A histidine on a β-strand, with hydrophobic side chains nearby, marks the binding site on the target, a PTS EIIA type-1 domain-containing protein from Actinomycetes. The binder is an 81-residue helical miniprotein. All structures and outcomes here are computed, and none has been measured.

Target sequence: MFGLGKQKLDVLPPFAGEVVTVDQVPDPVFAQRMLGDGFAVRPAPGVTTVEVCAPIAGKLLKVFNTLHAFALEGEKGTEMLVHIGLETVELGGKGFEALAATGDVVEAGQPIIRVDLAVLREQGCELITPVVFTKAGQVSSVKVATGNVLDVDQKVCTATLA

Starting binder: DEEEDKEKVEKIIKFLKREMSPEDFAEVKRIFDEVDEDDADFDALFEKIKKILPPRLQSLFLFLLVFPRVFALARRILKEQ

Computed backbone of the complex, before any changes:
Amino acid sequence: MFGLGKQKLDVLPPFAGEVVTVDQVPDPVFAQRMLGDGFAVRPAPGVTTVEVCAPIAGKLLKVFNTLHAFALEGEKGTEMLVHIGLETVELGGKGFEALAATGDVVEAGQPIIRVDLAVLREQGCELITPVVFTKAGQVSSVKVATGNVLDVDQKVCTATLA
Amino acid sequence: DEEEDKEKVEKIIKFLKREMSPEDFAEVKRIFDEVDEDDADFDALFEKIKKILPPRLQSLFLFLLVFPRVFALARRILKEQ
């Protein structure tokens, strides 16, 4: 049976909110899985601050100077990108605070970037935050548990490693 | 696995070539060709490229820049264009 005995990787949400499949992101680059399969999370409308957390344990390969995204390498050489909101590089770091740095080894659920969502909303940014597996061929499938998640320690995605 | 990453990067570059003017794509190629791999100032490189990208394409270029293995592939593939 293909896939039997393959390793699985549980993925935490970057913050509490509504979990959707990646095709729901209003950006074709993410929705068409050009960067990889995964999921996205929408913060609830009334939430003013989030700490965007590492979806898996690993090493931070890059925390961008503008703080709108970070990438990490996790177990089994997995690679993930967390992109906070859409087109948020335009803010030049306004509304973002780094809690960790490039090169840090982090645990799953560890806060990486604090975000003032009021600032992002004032700028008209989409707040949906894609979380994708970026290395081709490393993940054969993902299973996303859609819906609202309140407990950031609750897994929302299970990847089957190839 | 490396072959699958190459195919993915090729598809992304083909998409970018289709979505940009020939002049803008040529400028992207020039910028990637001039970079010194040891320089590794990817934020500065992105700021240069950002000036010629519509916002909808910026996430693709972030991907090409953030992972060293992807950057190496993209640079080589762009030289072939």

At the start, binder helix 1 meets target M34, L35 and the T134–A136 loop, while helix 3 reaches target K62, N65 and V89. Helix 4 crosses hydrophobic ground that includes target V29, F30 and F64. Each trial mutates the incumbent, the best design so far.

## Trial 1

With S59P and L62A in helix 4, the design outperforms the start in silico. Proline keeps the serine's contact with target F30 and adds target H83, while alanine retains target F64 but gives up target H68. Binder F42 and K50 join the interface, and Q58 loses its hydrogen bond to target E90. Compact nonpolar residues may seat the helix better. Both mutations are carried forward.

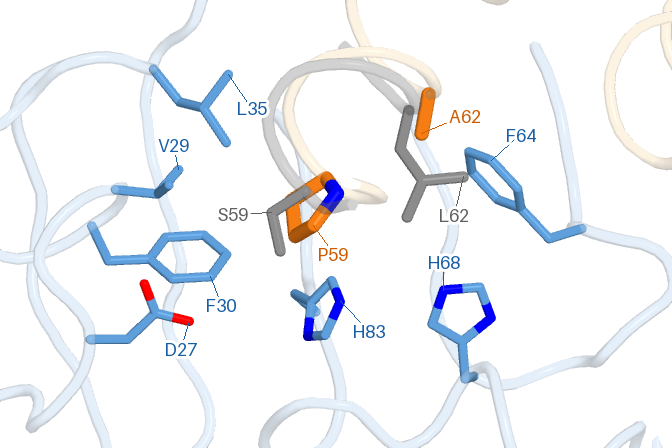
S59P and L62A near target F30, F64, H68 and H83, with old side chains gray, new ones orange and target residues blue. In every panel, a dashed line is a polar contact in that particular model; the text follows the consensus of the predictions, so the two can differ.

## Trial 2

E4F and K8N, in helix 1, lower predicted affinity. The lysine hydrogen-bonds to the backbone of target L35 and T134, whereas the shorter asparagine only grazes target M34 and A136. Phenylalanine rests on target A136 and G137 but cannot keep the glutamate's hydrogen bond to the latter. Losing these polar links probably contributes.

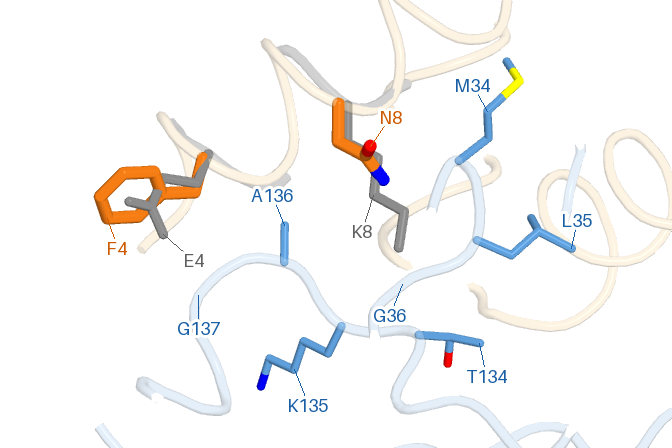
K8N and E4F beside target M34, L35 and T134–G137.

## Trial 3

D43F, A62P and R69L make binding far less likely, by the model. Binder D43 in helix 3 loses its salt bridge to target K62, and the phenylalanine lies against target T66 and G92 instead. In helix 5, leucine abandons the arginine's salt bridge to target E79. Proline still touches target F64 but may strain helix 4, and binder P59 loses target H83.

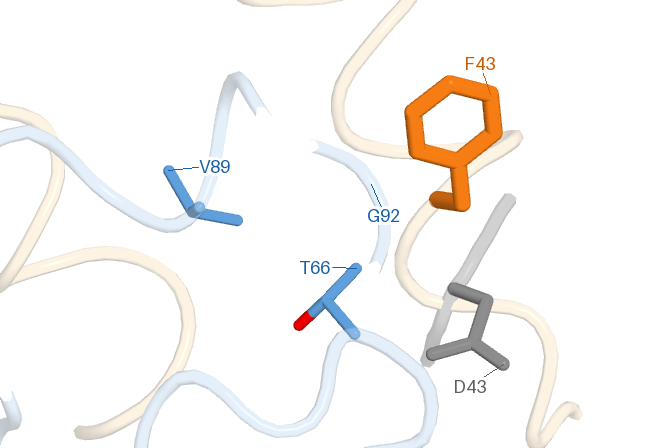
D43F near target T66, V89 and G92, with the old binder superposed on the new pose.

## Trial 4

Predicted affinity rises with F15Y, F42I and F63Y. Y63 preserves the ring's packing against target L35 and T134 and adds a hydrogen bond to the T134 backbone, a plausible but unisolated source of the gain. Y15 stays on target M34, while I42 withdraws from target K62 and F64. All three mutations enter the incumbent.

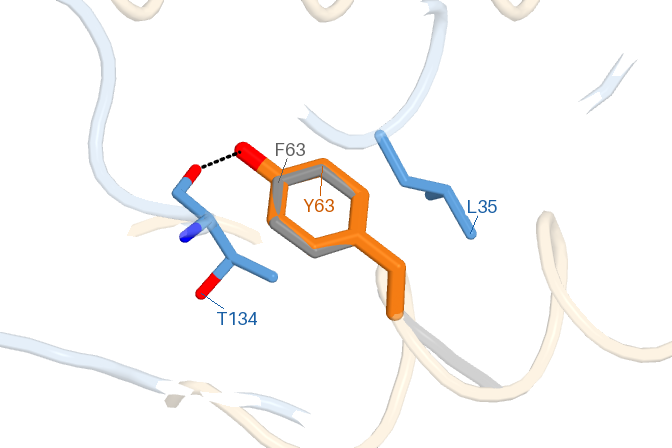
F63Y beside target L35 and T134.

## Trial 5

K14A, K50R and R69A leave predicted affinity about level, and the incumbent stays. Position 14 has no stable target contact either way, and position 50 in helix 3 shifts from target V89 to T66. Alanine removes the salt bridge to target E79, but also a positive charge close to target K135, so the effects may offset. Binder Y63 loses its hydrogen bond as well.

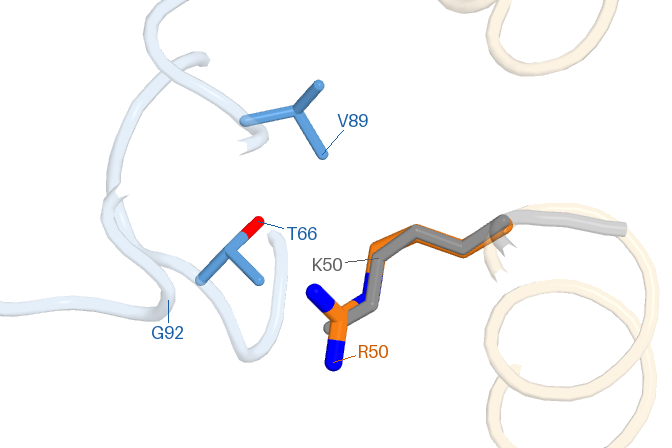
K50R near target T66, V89 and G92.

## Trial 6

A design carrying K8R, F67S and R69K underperforms in silico. Arginine keeps the backbone hydrogen bonds to target L35 and T134 but no longer packs against L35. F67, in the loop after helix 4, covers target L61, A71, E79 and T134, whereas serine merely brushes E79. K69 fails to hold the salt bridge despite its charge. The losses cannot be ranked from this combination.

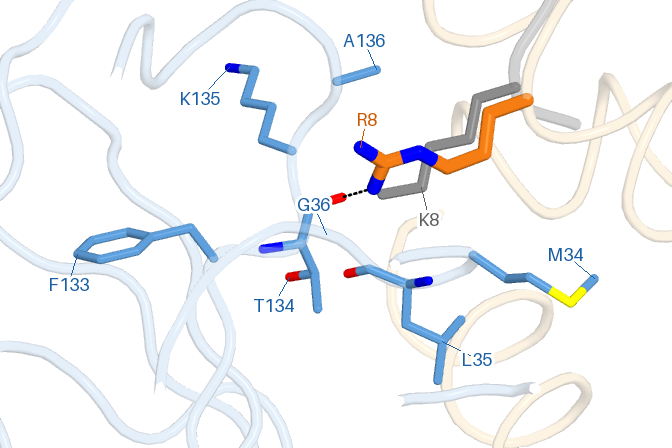
K8R beside target M34–G36 and F133–A136.

## Trial 7

E4T and D43W reduce the modelled likelihood of binding. Threonine scarcely reaches target A136. Tryptophan lies across target K62, F64 and N65, replacing a salt bridge and hydrogen bond with bulk that may suit this polar spot poorly. Binder F46, K50 and F67 also shed contacts.

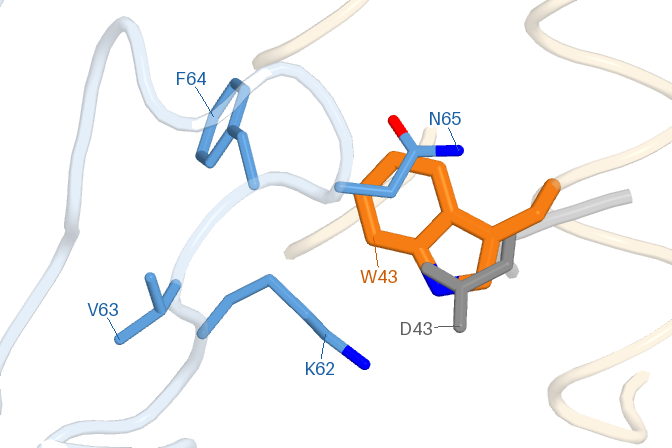
D43W beside target K62, V63, F64 and N65.

## Trial 8

Predicted affinity falls steeply with D43A, L60V and Y63W. Alanine gives up the polar links to target K62 and N65. Leucine in helix 4 spans target V29, M34 and L35, but the shorter valine reaches only V29. Tryptophan reproduces the tyrosine's packing and hydrogen bond, so the other two mutations are the likelier causes.

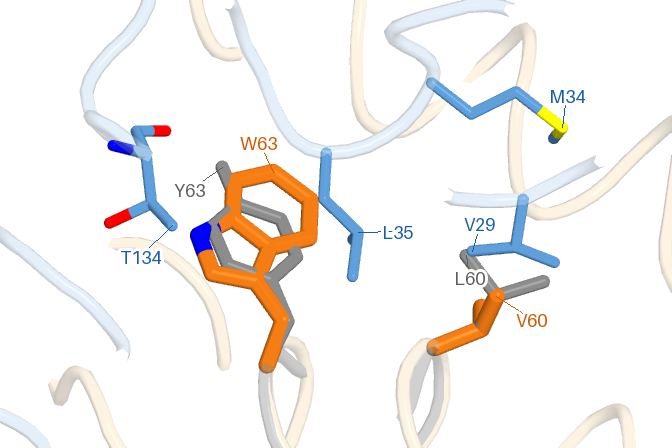
Y63W and L60V near target V29, M34, L35 and T134.

## Trial 9

The combination of K50I, L60D and F67Y underperforms the incumbent in silico. Isoleucine maintains contact with target V89. Tyrosine loses target A71 but gains hydrogen bonds to target T134 and the M80 backbone. Aspartate, like valine before it, loses target M34 and L35, and its charge on a hydrophobic patch may outweigh those new bonds.

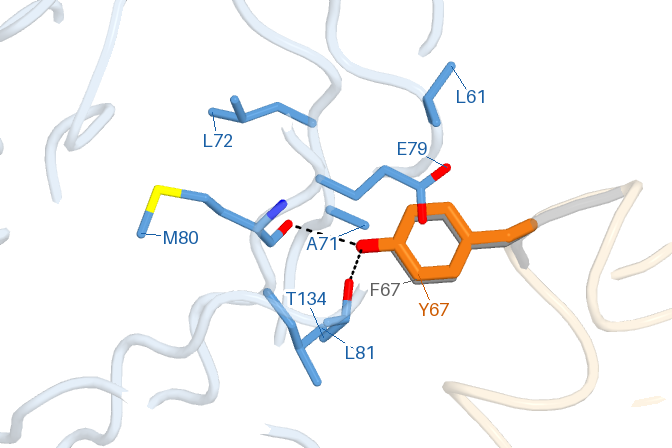
F67Y among target L61, A71, E79, M80 and T134.

## Trial 10

With K8V, D43N and R56K, the model finds binding much less likely. Valine cannot hydrogen-bond through its side chain to the backbone of target L35 or T134. Asparagine hydrogen-bonds to target K62 and N65 but lacks the charge for a salt bridge. Position 56 only skims target D27, V29 and E87 in either form, which points to the first two mutations.

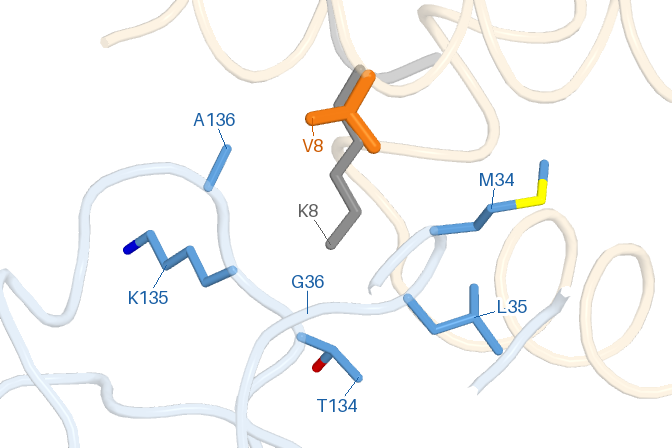
K8V near target M34–G36 and T134–A136.

## Trial 11

D5L, P55V and R69P bring predicted affinity down. Leucine trades a hydrogen bond to the backbone of target A136 for simple packing. Valine in helix 4 touches target E87 and E90, as proline does. P69 loses target E79, but alanine does so in trial 5 without a net penalty, so backbone strain or D5L may matter more.

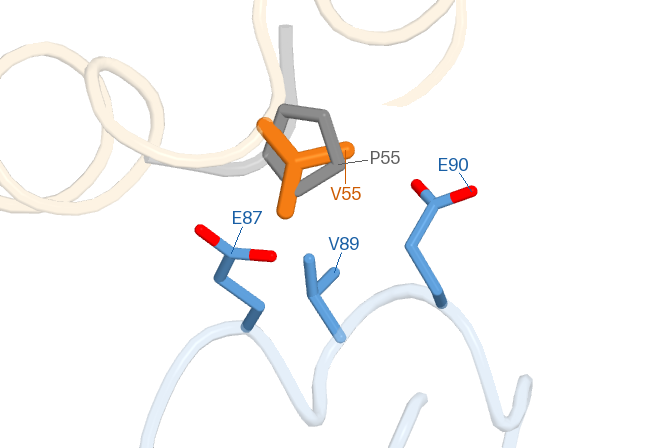
P55V beside target E87, V89 and E90.

## Trial 12

Y63T with R69K is less likely to bind, by the model. Threonine retains target L35 but loses both packing and hydrogen bonding with target T134. Lysine again makes no lasting contact. Given the level result with R69A, the missing ring at position 63 is the stronger suspect.

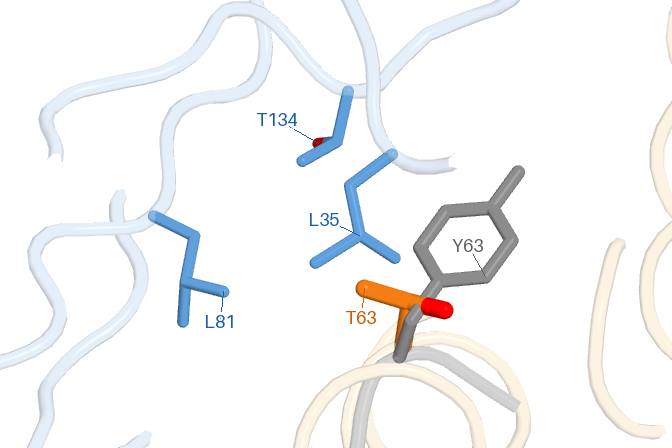
Y63T near target L35, L81 and T134.

## Trial 13

L53A, P55V and R76E together outperform the incumbent in silico. Neither loop position 53 nor helix 5 position 76 steadily touches the target, and V55 keeps target E87 and E90. Binder F46 gains target H68, while Y63 loses its hydrogen bond. The contacts do not explain the gain, especially as P55V and the H68 contact also occur in trial 11. All three mutations are kept.

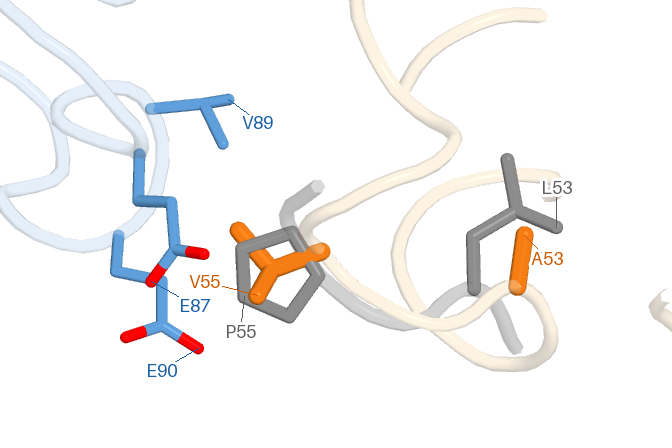
P55V and L53A, shown with target E87, V89 and E90.

## Trial 14

E4D, F46P and R69H cut predicted affinity sharply. Aspartate still rests on target A136, and histidine exchanges the salt bridge to target E79 for a hydrogen bond. Proline forfeits the phenylalanine's packing against target F64, H68 and V89 and may distort helix 3, making it the most probable cause.

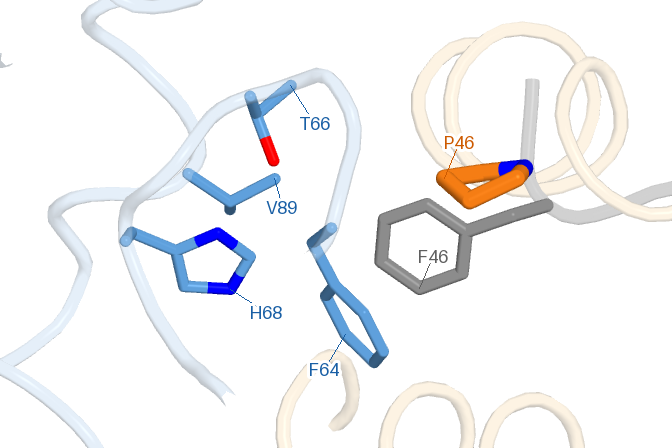
F46P near target F64, T66, H68 and V89.

## Trial 15

D43N, K50R and F67G perform about on a par with the incumbent in silico and are not retained. Asparagine keeps a hydrogen bond to target K62, while glycine loses all the ring's packing. Arginine adds contact with target T66 and a hydrogen bond to the target V89 backbone, and binder E47 bonds to target N65. These gains may compensate, but evidently neither the charge at 43 nor the ring at 67 is indispensable in the model.

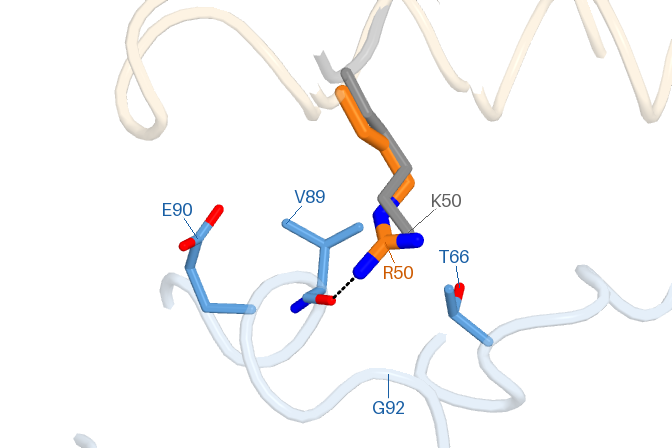
K50R beside target T66, V89, E90 and G92.

## Final design

The best design comes from trial 13 and carries F15Y, F42I, L53A, P55V, S59P, L62A, F63Y and R76E. It far outperforms the start in silico, and its interface is predicted with confidence.

Final binder: DEEEDKEKVEKIIKYLKREMSPEDFAEVKRIFDEVDEDDADIDALFEKIKKIAPVRLQPLFAYLLVFPRVFALAREILKEQ

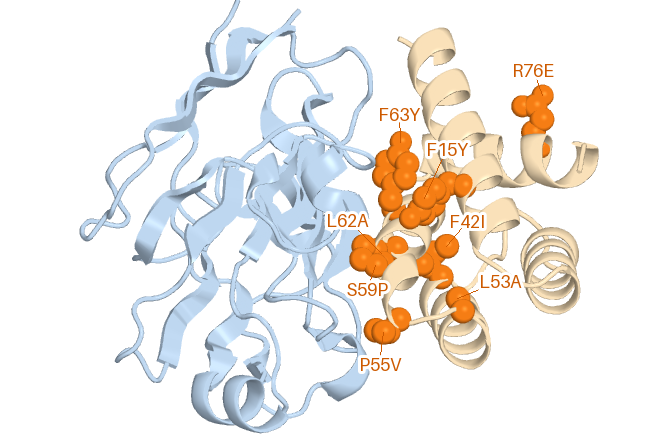
The final complex, with the target pale blue, the binder pale orange and side chains that differ from the start as orange spheres.

## What the predictions favor

Because the mutations come in groups, preferences at single positions are inferences. The predictions favor a largely hydrophobic center: binder F46 against target F64, H68 and V89, L60 across target V29, M34 and L35, and an aromatic residue at 63, here tyrosine, on target L35 and T134. Compact P59 and A62 work as a pair beside target F30, H83 and F64.

At the edges, they favor binder K8 and D5 hydrogen-bonding to the target backbone, and D43 pairing with target K62 and N65. Asparagine at 43 and glycine at 67 are tolerated in one combination, and the R69 salt bridge appears negotiable. The changes to avoid are nonpolar residues at 43, shorter side chains at 8, 60 or 63, a charge at 60, and proline at 46 or 62.